# Mutating a nanobody against an ASCH domain-containing protein

Target, an ASCH domain-containing protein from Flavobacterium: MLLTFSKQKFEDLIKKNIKQHTIRADKTNRWKAGNSIQFWNGNPRNTRGKMKPYQFGNAIVDRVLPIEIYPNENKIIVENFTYEKENLDYIAVNDGFDNWEEMKTFFTENFTGKLIIWKDCSWL

Starting nanobody, numbered sequentially along the chain: QVQLVESGGGLVQAGGSLRLSCVVSGSISDQYVMGWYRQAPGKQRELVAAILSIGITYYVDSVKGRFTISKDNAKKTVYLQMNSLKPEDTADYFCNLQYGKSGSYSVWGQGTQVTVSS

Here is the predicted structure of the unmutated complex.
Amino acid sequence: MLLTFSKQKFEDLIKKNIKQHTIRADKTNRWKAGNSIQFWNGNPRNTRGKMKPYQFGNAIVDRVLPIEIYPNENKIIVENFTYEKENLDYIAVNDGFDNWEEMKTFFTENFTGKLIIWKDCSWL
Amino acid sequence: QVQLVESGGGLVQAGGSLRLSCVVSGSISDQYVMGWYRQAPGKQRELVAAILSIGITYYVDSVKGRFTISKDNAKKTVYLQMNSLKPEDTADYFCNLQYGKSGSYSVWGQGTQVTVSS
Repeated sequence: MLLTFSKQKFEDLIKKNIKQHTIRADKTNRWKAGNSIQFWNGNPRNTRGKMKPYQFGNAIVDRVLPIEIYPNENKIIVENFTYEKENLDYIAVNDGFDNWEEMKTFFTENFTGKLIIWKDCSWL
Repeated sequence: QVQLVESGGGLVQAGGSLRLSCVVSGSISDQYVMGWYRQAPGKQRELVAAILSIGITYYVDSVKGRFTISKDNAKKTVYLQMNSLKPEDTADYFCNLQYGKSGSYSVWGQGTQVTVSS
């Protein structure tokens, strides 16, 4: 299964093991523990511009957990555990943001989806 | 009643290593947040590292690459491996556990002293 990232910083953070998960809507419940992951910089279906998409790594899905994000309430819920205050930064940093305040600029409204945690990374 | 007991502190030369342990006694929820905090004399207590029951970790910038937090669920123990220690790492180190439904319970250990001499 493909995980595409449009920003170079996410590739860099994934390779440094600083970004250890991603958040996706997954409305059809496609993501399962044990699924293989391909990490891509850019969308491989995109036609050629000046920067072409490329795969930079592989991993295995370790866990898939339901997540709800309430930016205006400063609250994240993962599988019935509520993250507030300083604990919000634990989720935000592991998702590749500097902190919760930056994460809120990307999640501006209530969001429901999946927290996808990987393991066994290998780099191309 | 849930209790935390820290151990593994001591005196070490700069560049040395220590491993701190935080043992949890009592019944806790499946989900939790464990944190290591430190407090130097005259300073406020500050977060050092955290580990979530879901397996992800967090480190403050000053310890990234030097400290590693880990857990052993069978022993109900959280570890802080501290490498390349510096005099500015000198502090009392405390573990904190947030647990229960919606993370509503919080408990602190008594602390363990780490002293790094130059």

Nothing here is measured; all structures and effects on binding are computed predictions.

(1) Here Ala50Trp, in CDR2, is examined against the starting design, our first template. Predicted binding is greatly diminished. Alanine and tryptophan both rest against Tyr90 on a target helix, so the indole probably brings more bulk than this spot comfortably takes.

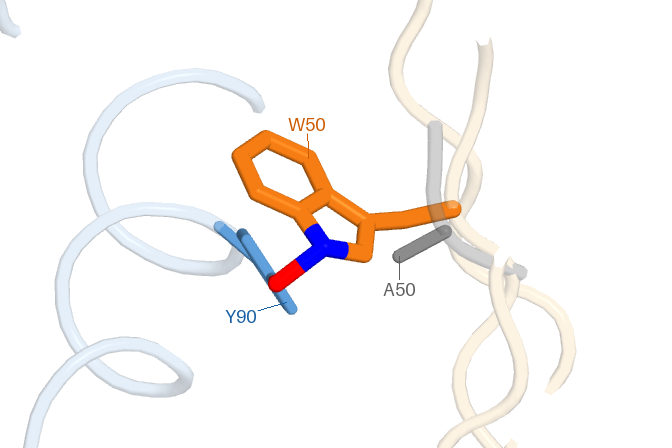
Ala50Trp beside target Tyr90, with the old side chain gray, the new one orange and target residues blue. These views use one predicted model apiece and draw its polar contacts as dashes; the text counts only contacts that most of the models share.

(2) Calculations indicate that Gln31Asn (CDR1) with Ser53Gln and Tyr58Glu (CDR2) strongly disfavors complex formation. No reliable pose emerges, so the new contacts are unknown. The template's Tyr58 lies against target Asp89, Tyr90 and Val93, where glutamate would remove a ring and bring like charges together, but the mutations cannot be judged separately.

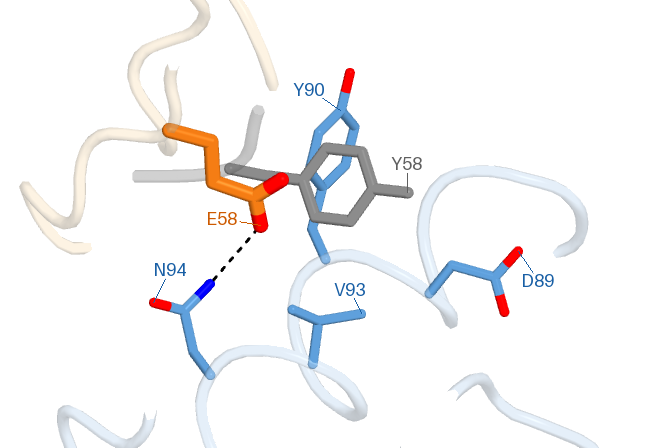
Tyr58Glu with target Asp89, Tyr90, Val93 and Asn94.

(3) Ile56Gln, in CDR2, seems to hurt modelled binding badly. Isoleucine packs against target His21, Asn94 and Ile117. Glutamine keeps the His21 contact and hydrogen-bonds to target Gln20, but these bonds apparently do not repay the lost nonpolar packing.

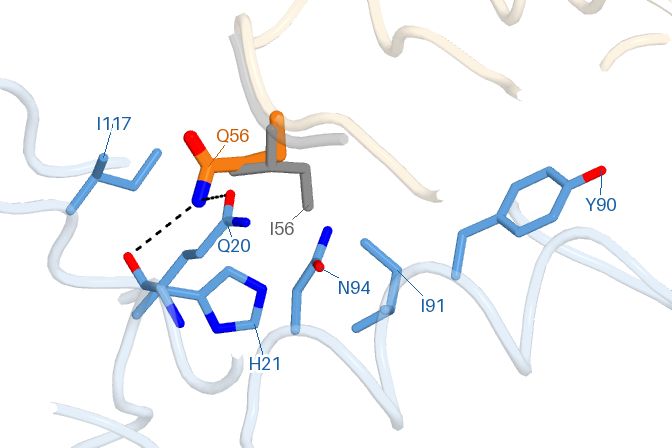
Ile56Gln among target Gln20, His21, Asn94 and Ile117.

(4) As a result of Gln31Phe and Ser106Arg, predicted affinity rises, and this mutant becomes the template. Phe31 gives up glutamine's hydrogen bond to the target Glu79 backbone and only grazes target Phe81, while the binder's Tyr32 gains packing against target Phe81 and Thr82. In CDR3, where serine had no lasting contact, Arg106 forms a salt bridge with target Glu86. That pairing is a plausible source of the gain, though both mutations arrive together.

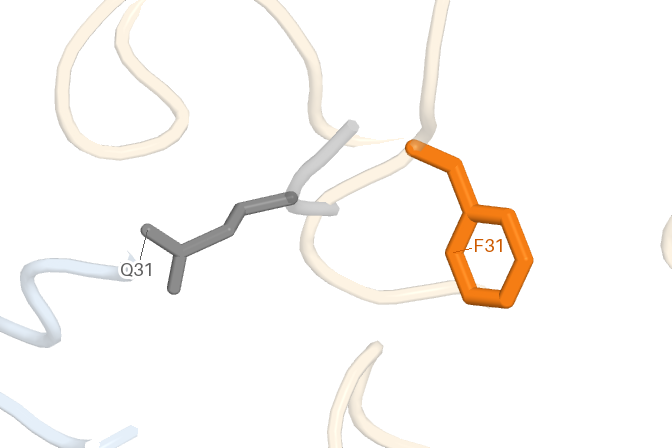
Gln31Phe, with the old binder laid onto the new pose and no target residue near enough to draw.

(5) Here Arg106Asp is examined. Predicted binding is diminished. The salt bridge disappears, and aspartate finds no stable partner. This suggests that the target's acidic Glu86 prefers a long, positive side chain opposite it to a short, negative one.

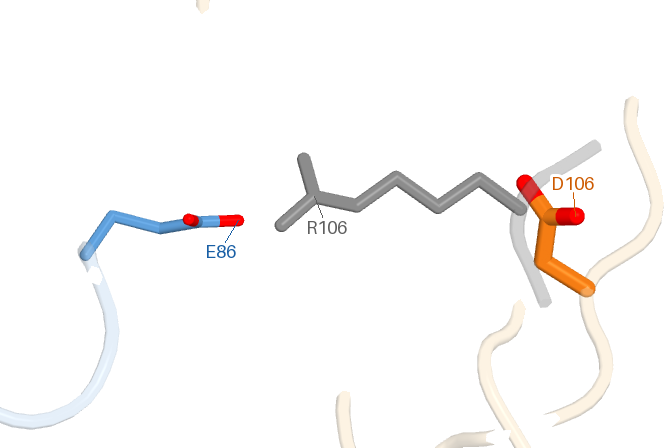
Arg106Asp with target Glu86.

(6) By calculation, Ile54Val with Ile56Ser, both in CDR2, strongly disfavors the complex. Val54 retains isoleucine's packing against target Leu65, Val78 and Tyr83, but loses a backbone hydrogen bond to Tyr83. Ser56 hydrogen-bonds to target Asn94 while letting go of His21 and Ile91. As in mutant 3, a polar residue at 56 may be the trouble, although valine could contribute.

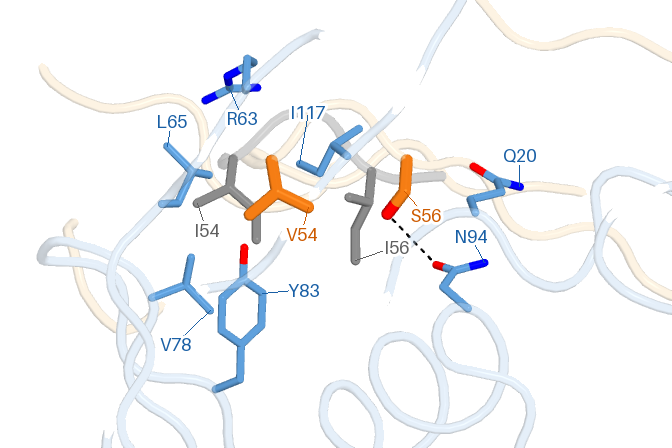
Ile54Val and Ile56Ser with target Gln20, Leu65, Val78, Tyr83 and Asn94.

(7) Ser53Gly with Ser102Pro, in CDR3, seems not to matter for modelled binding, and the template stays. Glycine loses serine's hydrogen bond to target Tyr83 and most of its contact with Phe81, while proline sits against target Thr82 as serine does. The hydrogen bond looks dispensable, unless proline compensates.

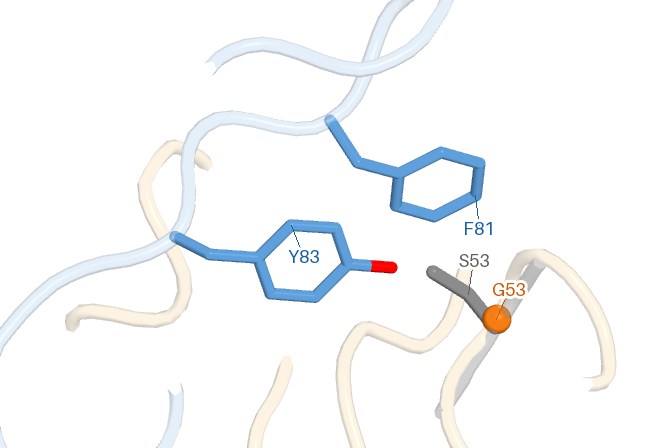
Ser53Gly with target Phe81 and Tyr83.

(8) With Ile54Leu, Tyr58Phe and Arg106Thr, predicted affinity falls sharply. Leu54 keeps a backbone hydrogen bond to target Arg63 but loses the packing against Leu65, Val78 and Tyr83, and Thr106 cannot maintain the salt bridge. Phe58 preserves the ring's contacts with target Tyr90 and Val93, making the other two mutations likelier causes.

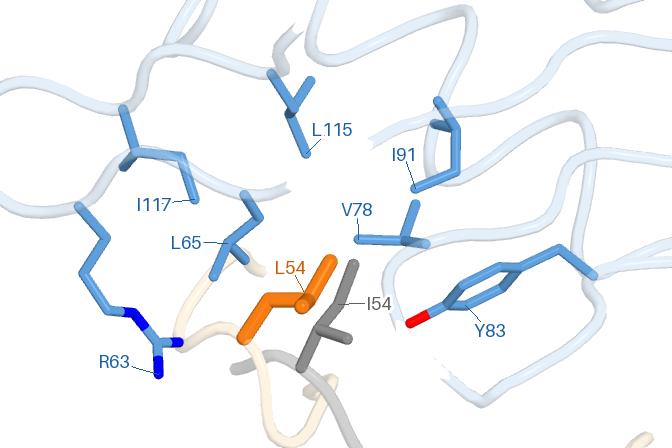
Ile54Leu with target Arg63, Leu65, Val78 and Tyr83.

(9) Here Ser102Thr is examined. Predicted binding is essentially unaffected, and the mutation is not kept. Serine packs against target Thr82 whereas threonine only brushes it, so this contact probably contributes little.

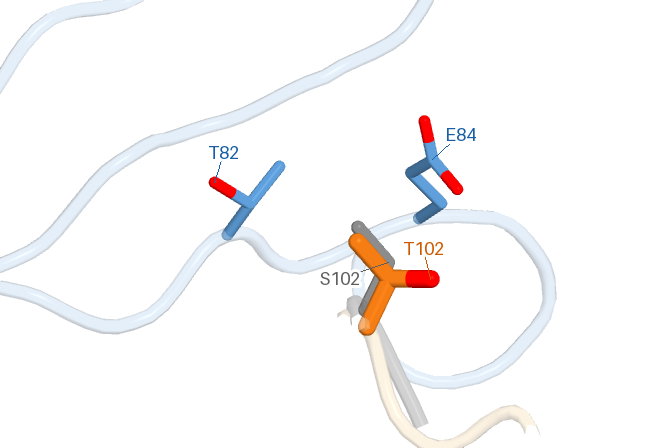
Ser102Thr with target Thr82 and Glu84.

(10) Calculations indicate that Ala50Val favors complex formation, and this mutant becomes the template. The partner is still target Tyr90, and no new contact appears. Valine's two additional methyl groups presumably fit the ring more snugly without tryptophan's bulk.

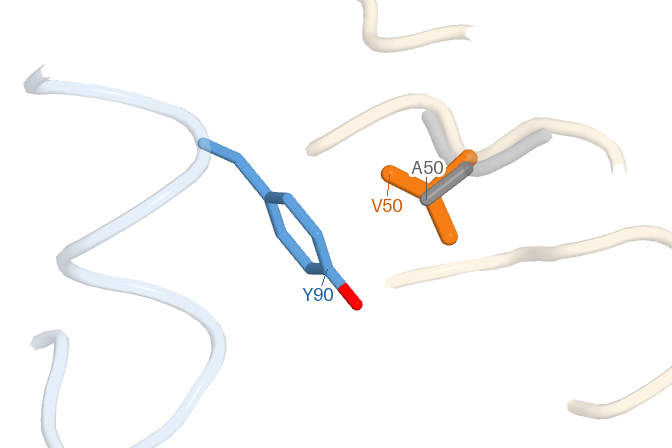
Ala50Val with target Tyr90.

(11) The combination of Tyr32Val (CDR1), Val50Met and Ile54Met appears very harmful to modelled binding. Val32 retains target Tyr83 but loses tyrosine's packing against Phe81 and Thr82 and its hydrogen bond to the Thr82 backbone. Both methionines keep their predecessors' packing partners, and Met54 adds target Ile91 while losing the backbone bond to Tyr83. Flexible methionine may fit less well than a branched residue, but the contacts do not single out a cause.

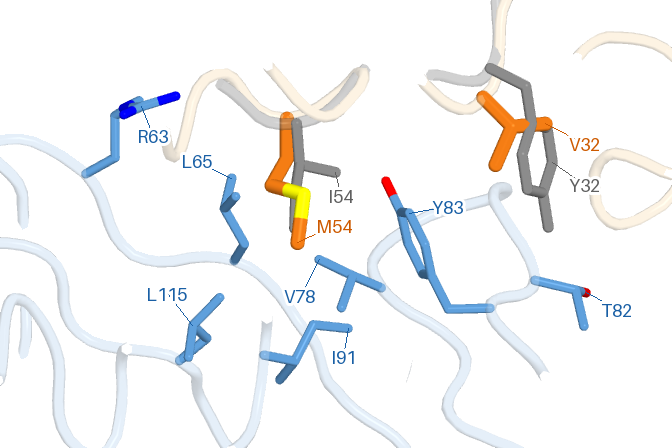
Ile54Met and Tyr32Val with target Leu65, Val78, Thr82, Tyr83 and Ile91.

(12) As a result of Gly55Asp, in CDR2, predicted affinity is neither gained nor lost, so the template stays. Aspartate could pair with the target's nearby Arg63, but here, like glycine, it makes only glancing contact.

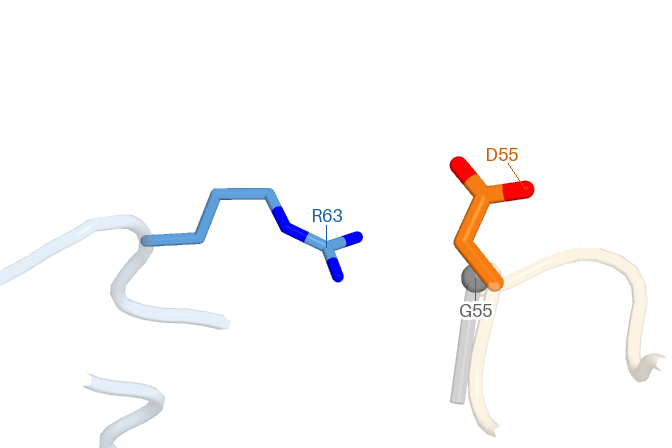
Gly55Asp with target Arg63.

(13) Here Tyr32Arg, Ile54Arg and Ser102Thr are examined together. Predicted binding is greatly diminished, and no trustworthy pose is found. Ser102Thr was neutral earlier, which points to the arginines. At 54 especially, a positive charge would seem ill suited to the target's nonpolar Leu65 and Val78 and neighboring Arg63.

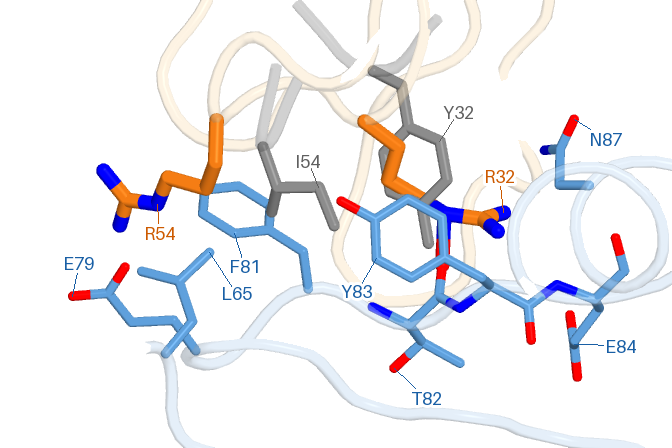
Ile54Arg and Tyr32Arg with target Leu65, Phe81, Thr82 and Tyr83.

(14) The calculations have Ser53Met disfavoring the complex. Methionine still touches target Phe81 but cannot make serine's hydrogen bond to Tyr83. Since the glycine mutant loses that bond without penalty, size is the likelier problem.

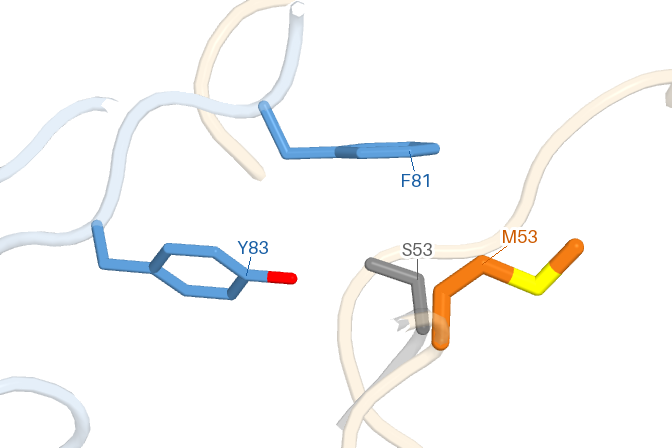
Ser53Met with target Phe81 and Tyr83.

(15) Ser53Tyr seems to hurt modelled binding. The ring meets target Phe81, but its hydroxyl does not replace serine's bond to Tyr83. Alongside methionine and glycine, this suggests that the position favors small residues.

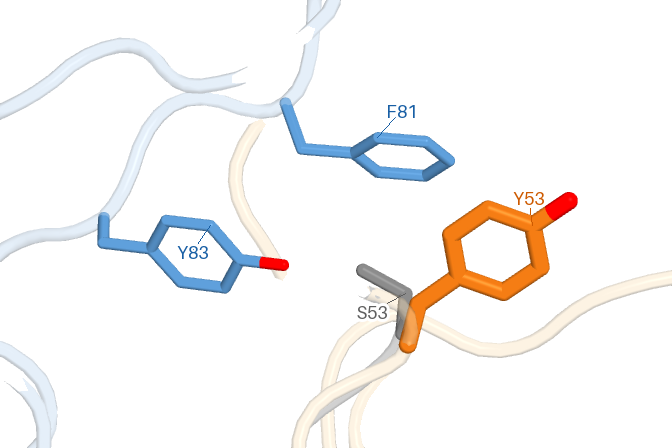
Ser53Tyr with target Phe81 and Tyr83.

(16) With Tyr32Ile, Gly55Asp and Ser104Lys (CDR3), predicted affinity rises, and all three enter the template. Ile32 packs only against target Tyr83, while the binder's Val33, Ile54 and Ser102 gain contacts with target Asn87, Phe81 and Glu84, respectively. Asp55 now forms a salt bridge with target Arg63; Lys104, like serine, has no persistent partner. Gly55Asp alone was neutral, so the gain apparently needs at least one of the others. Ile32 loses the same contacts as Val32 in mutant 11, so that loss need not be costly.

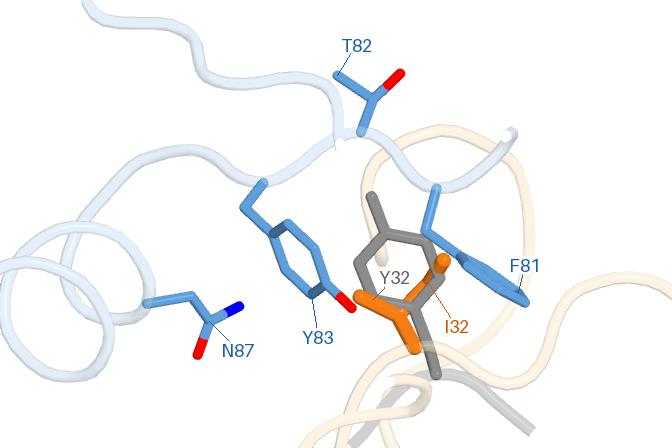
Tyr32Ile with target Phe81, Thr82, Tyr83 and Asn87.

(17) Here Val50Glu is examined. Predicted binding is greatly diminished. Glutamate still packs against target Tyr90 and adds a hydrogen bond to it, but that probably cannot offset partly burying a charge where valine offered a compact nonpolar surface.

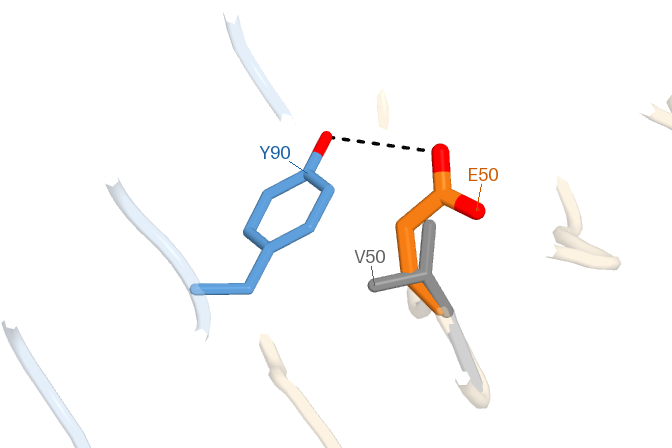
Val50Glu with target Tyr90.

The best design is mutant 16, which carries Gln31Phe, Tyr32Ile, Ala50Val, Gly55Asp, Ser104Lys and Ser106Arg. It is predicted to bind far better than the starting nanobody, with a confidently modelled interface.

Its sequence: QVQLVESGGGLVQAGGSLRLSCVVSGSISDFIVMGWYRQAPGKQRELVAVILSIDITYYVDSVKGRFTISKDNAKKTVYLQMNSLKPEDTADYFCNLQYGKSGKYRVWGQGTQVTVSS

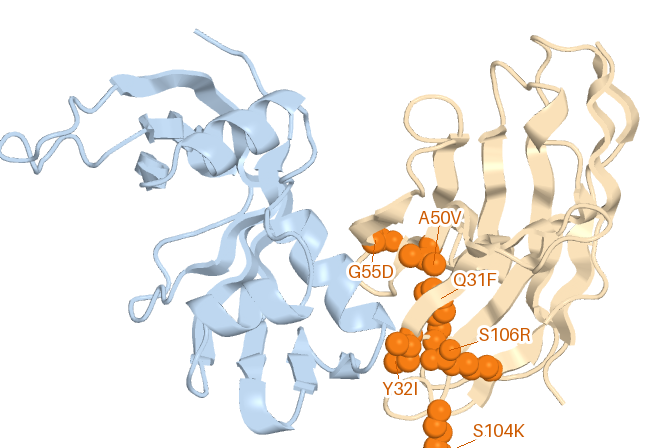
The final complex, with the target pale blue, the binder pale orange and side chains that differ from the start as orange spheres.

The predictions favor a largely nonpolar CDR2 surface laid across the target's Tyr90 helix and adjacent strands. Binder Leu47, Val50, Leu52 and Tyr58 all meet target Tyr90, and position 50 does best with a compact hydrophobic residue. Isoleucine is favored at 56, against target His21, Ile91 and Asn94. It also looks the safest choice at 54, against target Leu65, Val78, Phe81 and Tyr83, although replacements there always came with other mutations. Position 53 appears to need a small residue, while 102 is tolerant.

Around this core, the predictions favor complementary charges: binder Arg106 opposite target Glu86 and, less certainly, Asp55 opposite target Arg63, as part of a combination with Ile32 and Lys104. They disfavor tryptophan or glutamate at 50, large residues at 53, polar ones at 56 and aspartate at 106. On this target, a new hydrogen bond appears to be a poor trade for well-fitted hydrophobic packing.